# Fitting a nanobody to a DUF4348 protein

How can one binder suit a surface that is both oily and charged? Our target, a DUF4348 domain-containing protein from Chitinophaga, presents strands bearing aromatic and aliphatic side chains, beside loops rich in acids and bases. Covering the former tends to pay, but brings the binder close to the latter.

Target sequence: MSRKRNRRVLLIFALLFYFFKSVGQQYSCCDREIKPFIEAFREAESGEMDYTDTFKKSIRLIFEKEFDDSIMVMLDDSIIYNSMIITNKPYAPRAKFIDVDYSMKKDTPYLVIKRADGKCIWFYLIPGHRVAYINYFKDPGVWMVELSNIHRQYI

Starting nanobody: QVQLVQSGGGLVQAGGSLRLSCAASVRLSRIVLMGWYRQAPGKQRELVADISSDGSTDYADSGKGRFTISRDNAKNTVYLQMNRLKPEDTAVYYCHALAFRSKDPLAWGQGTQVTVSS

Computed backbone of the complex, before any changes:
């Protein structure tokens, strides 16, 4: 039983890896593909919320501090957000939340997040990883995305 | 905060080779991007090379074809192999890292001098 379960889990990861590689080669963002960090599933700690629910087809995008940028978000080929995000000013929230509902999707969808200067990142949505922590660092010009099952607190 | 400890560097004749090392205080799986900048006297700090978490690399034109960046996950270390060195490569080389889940995600090493004599 343990051996059969391990082989099934390994097969699922291998199929996901192959699938991601194939689609990733078809979708070319501006410069360099930097893959998101996928946090291992964990239990919520004090002040955190568990967002795991693998049946819920939604994800919260959390644009953390240091944004003052025109940002476009696409779900597959559809633009779902295209406006300014400001998180680097005293009068602005310290994070911008964008909730994406993908309950209408039959397949595994992907998101593309793009700046006005063309710098972008893309990633597949993963059941149970329903929070994405999103940062952009102008020097050296890279996106940083972490996929998590845990919503950290924001005041 | 991630700490970066550099080693390597020194004086070498033109045409020679050096290997720079940078060890991180966290596993490289937590590092988005790690690499080197350099700064020559009177010049601005410039990118030399970096390597991302998935192993993809980027090189500045000045070192392309001569420099190779690589990583050893078991040692939490990134290496810059510099071949066919020129006097123009003389600079202080700074290791740099961008880390996930860090209060201050940007980290810099202490710097190491590379001097290429004619």
């Amino acid at each position: 039983m343990s051996r059969k379960r391990n082989r099934r889990v390994l097969l699922i990861f291998a199929l996901l890896f192959y699938f991601f590689k194939s689609v990733g080669q078809q979708y070319s963002c501006c410069d360099r593909e930097i893959k998101p960090f996928i946090e291992a599933f964990r239990e919520a700690e004090s002040g955190e919320m568990d967002y795991t629910d693998t049946f819920k087809k939604s994800i919260r995008l959390i644009f953390e501090k240091e944004f003052d940028d025109s940002i476009m978000v696409m779900l597959d080929d559809s633009i779902i957000y295209n406006s300014m995000i400001i998180t680097n000013k005293p009068y602005a929230p310290r994070a911008k939340f964008i909730d994406v509902d993908y309950s209408m999707k039959k397949d595994t969808p992907y998101l593309v997040i793009k700046r006005a200067d063309g710098k972008c990142i893309w990633f597949y949505l993963i059941p149970g990883h329903r929070v994405a922590y999103i940062n952009y660092f102008k020097d050296p010009g890279v996106w940083m995305v972490e996929l998590s099952n845990i919503h950290r607190q924001y005041i | 905060q991630v700490q970066l400890v550099q080693s390597g560097g020194g004086l070498v004749q033109a045409g020679g080779s050096l290997r720079l090392s940078c060890a991180a205080s966290v596993r490289l799986s937590r590092i988005v991007l790690m690499g080197w900048y350099r700064q020559a006297p009177g010049k601005q700090r410039e990118l030399v090379a970096d390597i991302s978490s998935d192993g993809s690399t980027d090189y500045a034109d000045s070192g392309k074809g001569r420099f190779t960046i690589s990583r050893d996950n078991a040692k939490n270390t990134v290496y810059l192999q510099m071949n066919r060195l020129k006097p123009e490569d003389t600079a202080v080389y700074y290791c740099h890292a961008l880390a996930f889940r860090s209060k201050d995600p940007l980290a810099w090493g202490q710097g190491t001098q590379v001097t290429v004599s004619s």

Every structure and binding effect here is a computed prediction, not a measurement. Numbering runs sequentially along each chain, without an antibody scheme. Each variant is built on and compared with the current lead, initially the starting nanobody.

## 1. Leu33→Arg and Thr57→Glu

Does binding go down with these two replacements?

Prediction: Yes, it goes down. Binder Leu33 in CDR1 rests on target Pro140, while Thr57 in CDR2 only grazes target Arg32. The variant cannot be placed reliably, so neither new charge can be singled out.

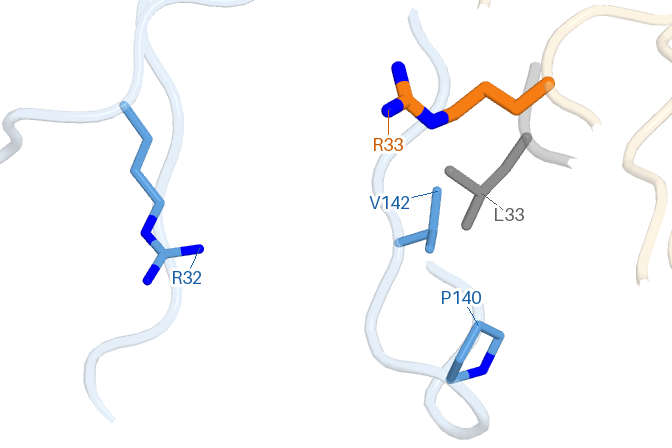
Leu33→Arg near target Arg32, Pro140 and Val142, with the old side chain gray, the new one orange and target residues blue. Only one of the repeated predictions is pictured each time, with dashes for its possible hydrogen bonds; only those that persist from model to model count as bonds in the text.

## 2. Leu106→Glu

Were the binder to carry Leu106→Glu in CDR3, how would it fare?

Prediction: Likely better, making this the current lead. Both side chains lie against target Phe137. Elsewhere, binder Val32 gains contact with target Ile34, and binder Arg101 escapes the like charge of target Arg152. The benefit may therefore be indirect.

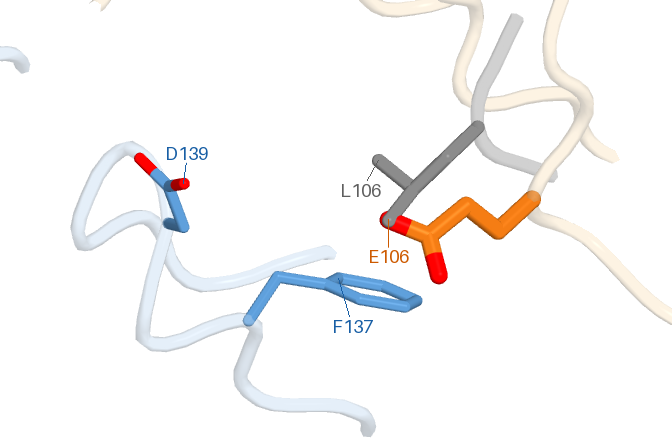
Leu106→Glu beside target Phe137 and Asp139.

## 3. Pro105→Gly

Does the Pro105→Gly variant retain less affinity?

Prediction: Yes, it retains less. This CDR3 proline covers target Phe137 and Met144, whereas glycine makes no lasting contact. Binder Arg101 also loses its backbone hydrogen bond to target Glu146. Removing the ring probably loosens the loop.

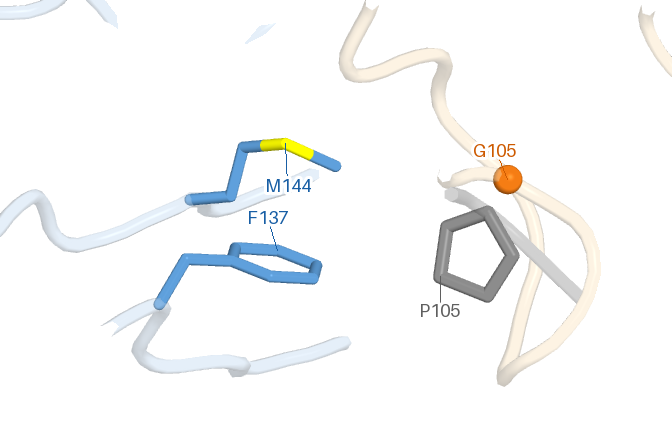
Pro105→Gly beside target Phe137 and Met144.

## 4. Ala99→Leu and Pro105→Asp

Do these CDR3 replacements leave the target bound more firmly?

Prediction: No, far less firmly. Binder Ala99 just brushes target Met144, which Pro105 covers along with target Phe137. No dependable arrangement emerges for the variant. Crowding, a charge on an oily patch or a loosened loop could each contribute.

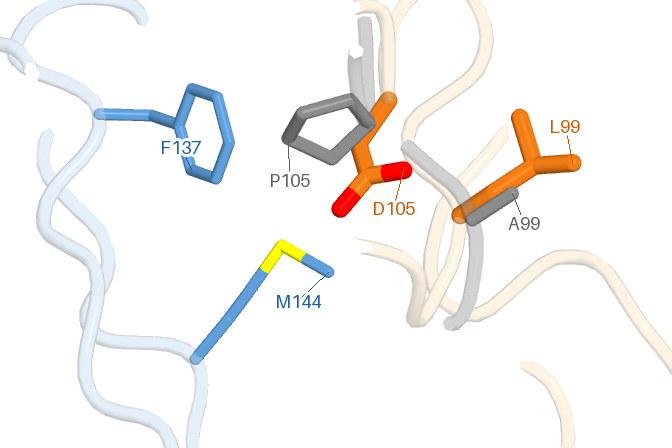
Ala99→Leu and Pro105→Asp near target Phe137 and Met144.

## 5. Val32→Phe

Might Val32→Phe in CDR1 make for poorer binding?

Prediction: No, it should bind better, and it becomes the current lead. Valine touches target Ile34 and Met144; phenylalanine keeps both and reaches target Val142 and Trp143. The broad ring appears to cover hydrophobic surface that valine leaves open.

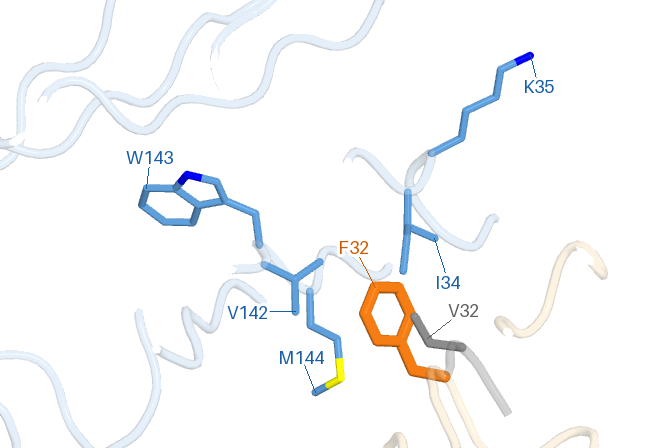
Val32→Phe among target Ile34, Val142, Trp143 and Met144.

## 6. Asp50→Tyr

Does Asp50→Tyr in CDR2 make a weaker binder?

Prediction: Yes, weaker. Tyrosine trades the salt bridge with target Arg32 for contact with target Pro140. Binder Ser56 loses its backbone hydrogen bond to that arginine too. The new packing seems poor compensation for a charge pair.

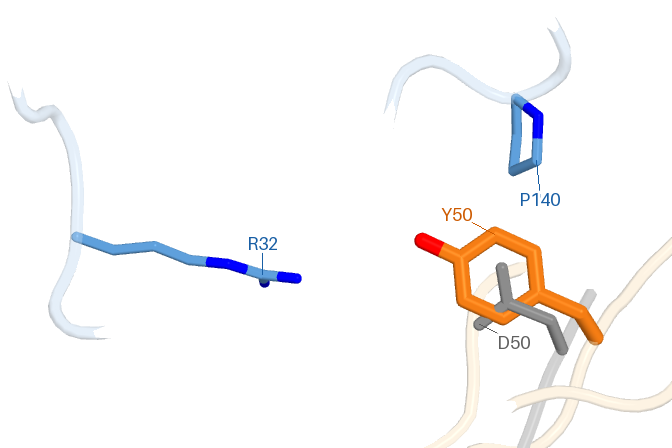
Asp50→Tyr with target Arg32 and Pro140.

## 7. Asp50→Gln and Pro105→Val

Does binding fall when these replacements come together?

Prediction: Yes, sharply. Neutral glutamine gives up the salt bridge to target Arg32 and settles on target Pro140. Valine keeps proline's contact with target Phe137 and adds target Met144. The framework's Arg45 also loses its salt bridge to target Asp139. Broken charge pairs are plausible culprits, though either replacement may contribute.

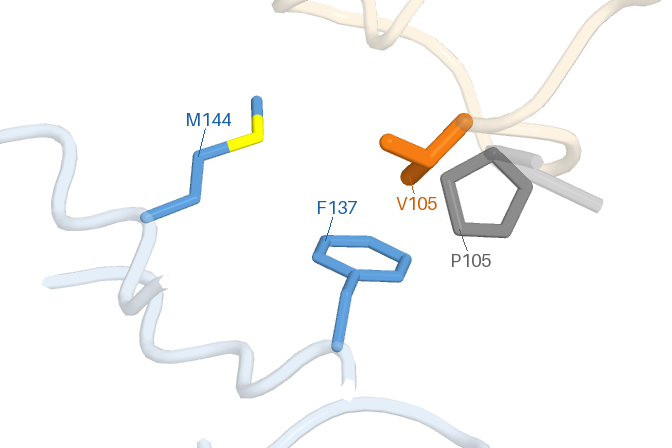
Pro105→Val beside target Phe137 and Met144.

## 8. Phe100→Leu and Lys103→Arg

How would a binder with this CDR3 pair fare?

Prediction: Likely better, so both are carried forward. Leucine keeps contact with target Phe37 and exchanges target Met144 for Glu146. Lysine sits near the like charge of target Arg94, whereas arginine hydrogen-bonds to the backbone of target Gln153. That bond may help, but we cannot divide the credit.

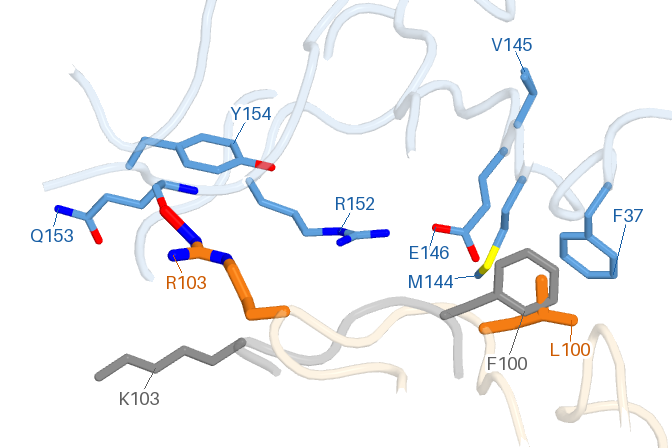
Phe100→Leu and Lys103→Arg near target Phe37, Met144, Glu146 and Gln153.

## 9. Leu98→Tyr

Does the variant with Leu98→Tyr in CDR3 retain less affinity?

Prediction: Yes, less. Tyrosine preserves the packing on target Phe137 and adds a hydrogen bond to the backbone of target Asp139. Binder Leu33 loses touch with target Ile34, but other contacts appear, so the contacts do not readily explain the decline.

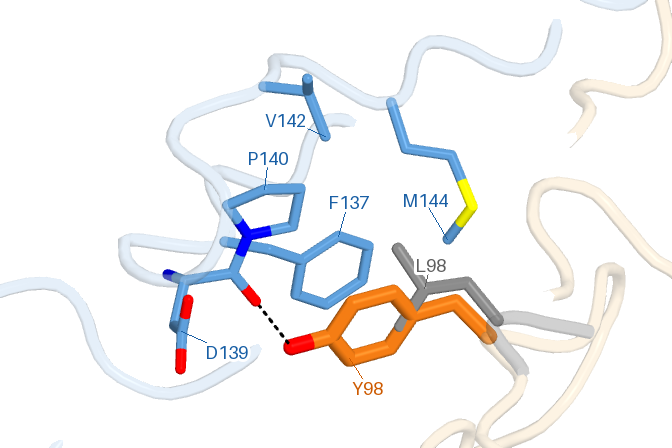
Leu98→Tyr near target Phe137, Asp139 and Met144.

## 10. Phe32→Leu and Ala99→Asn

Is the target held more firmly after these replacements?

Prediction: No, much less firmly. In the current lead, binder Phe32 lies on target Ile34 and Met144, and Ala99 skims that methionine. The variant's position is uncertain. Losing the ring may matter, as may putting a polar amide beside an oily residue.

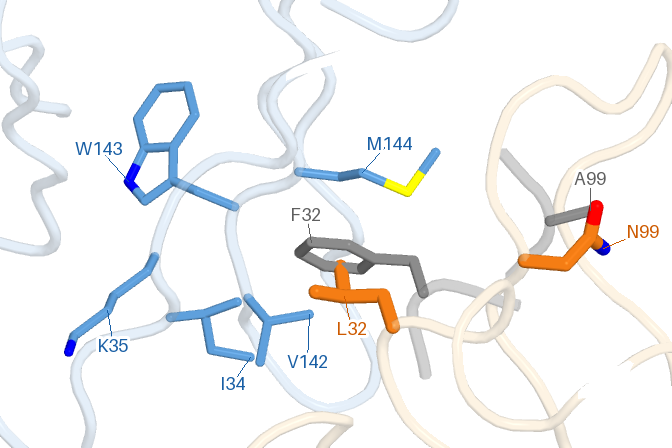
Phe32→Leu and Ala99→Asn near target Ile34, Val142 and Met144.

## 11. Leu100→Phe and Ser102→Thr

Should we expect poorer binding from this CDR3 pair?

Prediction: Yes, poorer. Phenylalanine adds target Met144 to leucine's partners, target Phe37 and Glu146. Threonine, like serine, hardly touches target Arg152, and also grazes target Glu64. The extra contact does not explain a loss. Leucine may fit better, although threonine could be responsible.

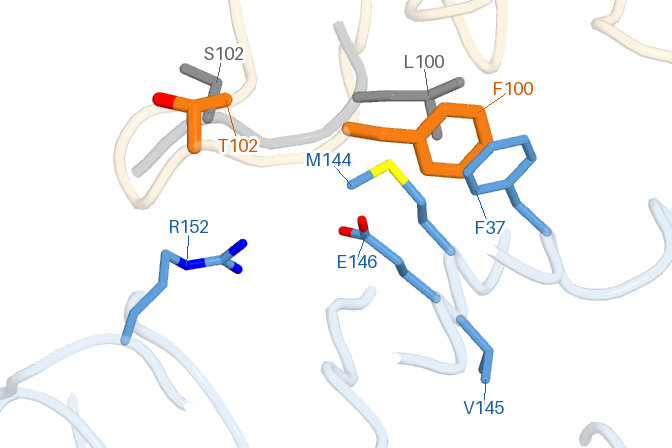
Leu100→Phe and Ser102→Thr near target Phe37, Met144, Glu146 and Arg152.

## 12. Phe32→Val and Arg103→Ser

Do these two smaller side chains make a weaker binder?

Prediction: Yes, far weaker. The replacements remove the ring on target Ile34 and Met144 and the arginine bonded to the backbone of target Gln153. No trustworthy complex results. Valine's earlier showing against phenylalanine suggests that it explains part of the loss.

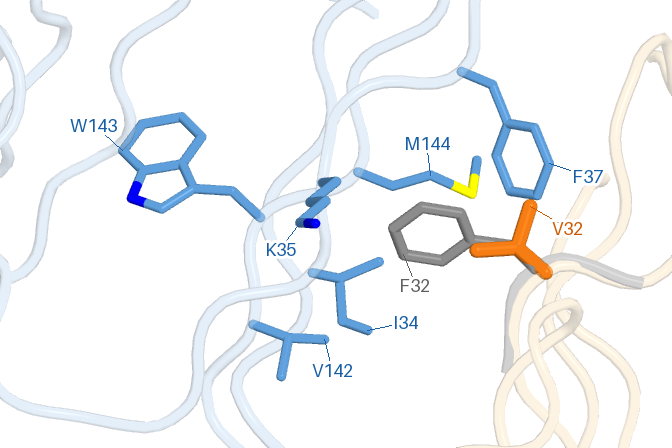
Phe32→Val among target Ile34, Val142, Trp143 and Met144.

## 13. Leu33→Gln and Asp58→Asn

Does binding drop with these two amides?

Prediction: No, it stays about level, and the current lead is kept. Glutamine abandons leucine's packing on target Ile34 and Pro140, merely brushing target Arg32 and Val142. Asparagine, at binder position 58, stays against target Arg32 without the salt bridge. New CDR3 contacts with target Pro140 and Met144 may offset these losses.

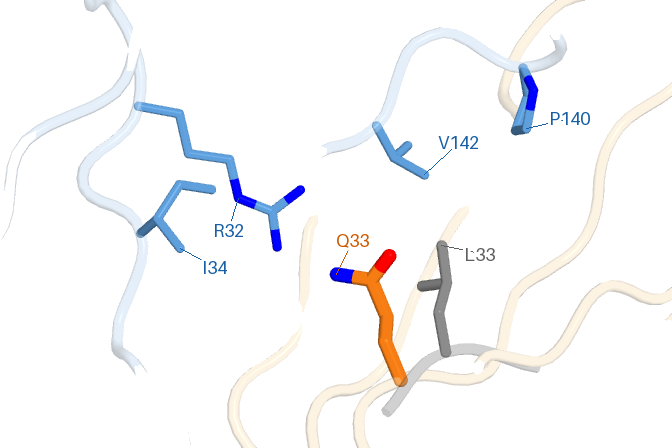
Leu33→Gln near target Arg32, Ile34, Pro140 and Val142.

## 14. Pro105→Val

How would the binder fare with Pro105→Val alone?

Prediction: Likely worse. Valine keeps target Phe137 and adds Met144, with no contact lost elsewhere. The cause may lie in the backbone, which proline restrains and valine leaves freer.

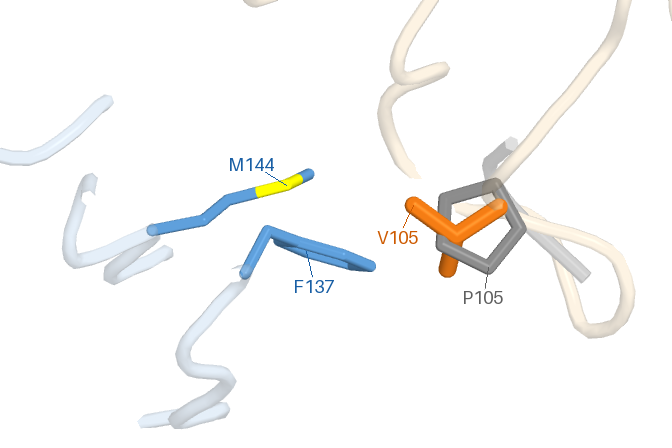
Pro105→Val against target Phe137 and Met144.

## 15. Leu98→Ile and Arg101→Leu

Does a variant with these CDR3 replacements retain less affinity?

Prediction: No, it holds more, and becomes the current lead. Isoleucine adds target Met144 to the contact with Phe137. Binder Arg101 forms a salt bridge with target Glu39 but sits near the positive target Arg42. Leucine sheds both charge interactions, lies on target Phe37 and Glu39, and keeps the backbone hydrogen bond to target Glu146. Added packing and relieved repulsion may both help; neither replacement is tested alone.

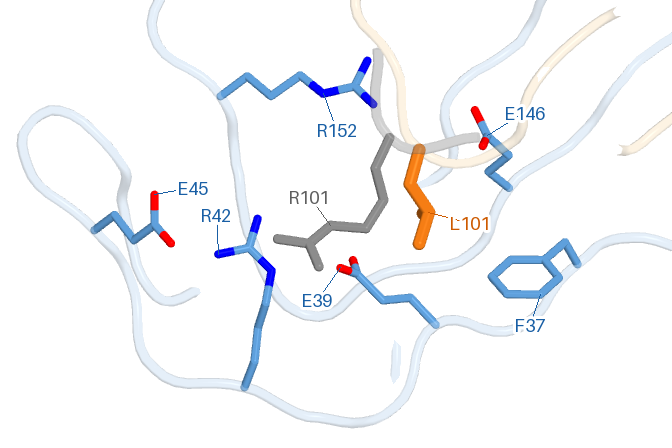
Arg101→Leu near target Phe37, Glu39, Arg42 and Glu146.

## 16. Pro105→Ile

Does Pro105→Ile leave the target more firmly bound?

Prediction: No, less firmly. Both residues touch target Lys65 and Phe137, but binder Phe32 loses target Val142 and binder His96 loses target Asp139. Again, proline probably matters for the loop's shape.

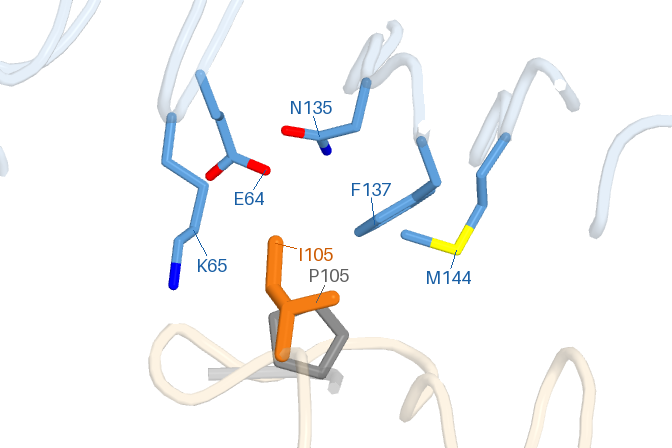
Pro105→Ile near target Lys65, Phe137 and Met144.

## What does this target want?

The best design is variant 15, predicted to bind far better than the start, with a confidently modelled interface. It carries Val32→Phe, Leu98→Ile, Phe100→Leu, Arg101→Leu, Lys103→Arg and Leu106→Glu.

Final nanobody: QVQLVQSGGGLVQAGGSLRLSCAASVRLSRIFLMGWYRQAPGKQRELVADISSDGSTDYADSGKGRFTISRDNAKNTVYLQMNRLKPEDTAVYYCHAIALLSRDPEAWGQGTQVTVSS

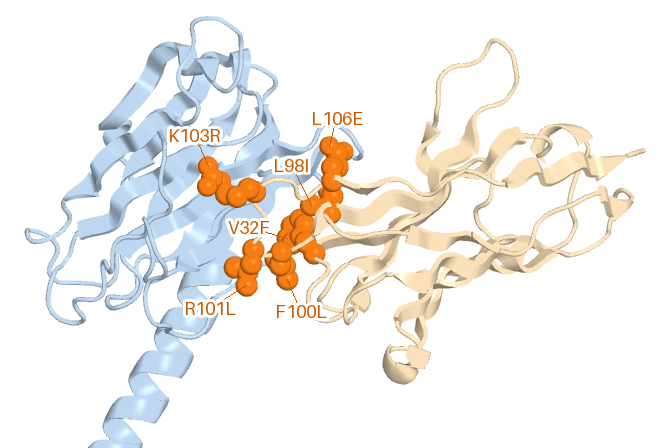
The final complex, with the target pale blue, the binder pale orange and side chains that differ from the start as orange spheres.

The predictions favor hydrophobic cover for the strands and their neighbors. An aromatic ring at binder position 32 spans target Ile34, Val142, Trp143 and Met144. Aliphatic residues at binder 98, 100 and 101 cover target Phe137, Met144 and Phe37, although their gains come only from paired replacements. Against target Phe137, proline is preferred at binder 105, and glutamate outperforms leucine at 106.

Around this patch, the predictions favor an acid at binder 50 facing target Arg32. Binder Arg45 pairs with target Asp139, and binder Arg103, also introduced in a pair, reaches target Glu64 and the Gln153 backbone.

They argue against replacing binder Pro105, removing the charge at 50, shrinking the ring at 32 or placing tyrosine at 98. Enlarging binder Ala99 is suspect, though never tested alone. At this site, an added contact is not enough to predict tighter binding.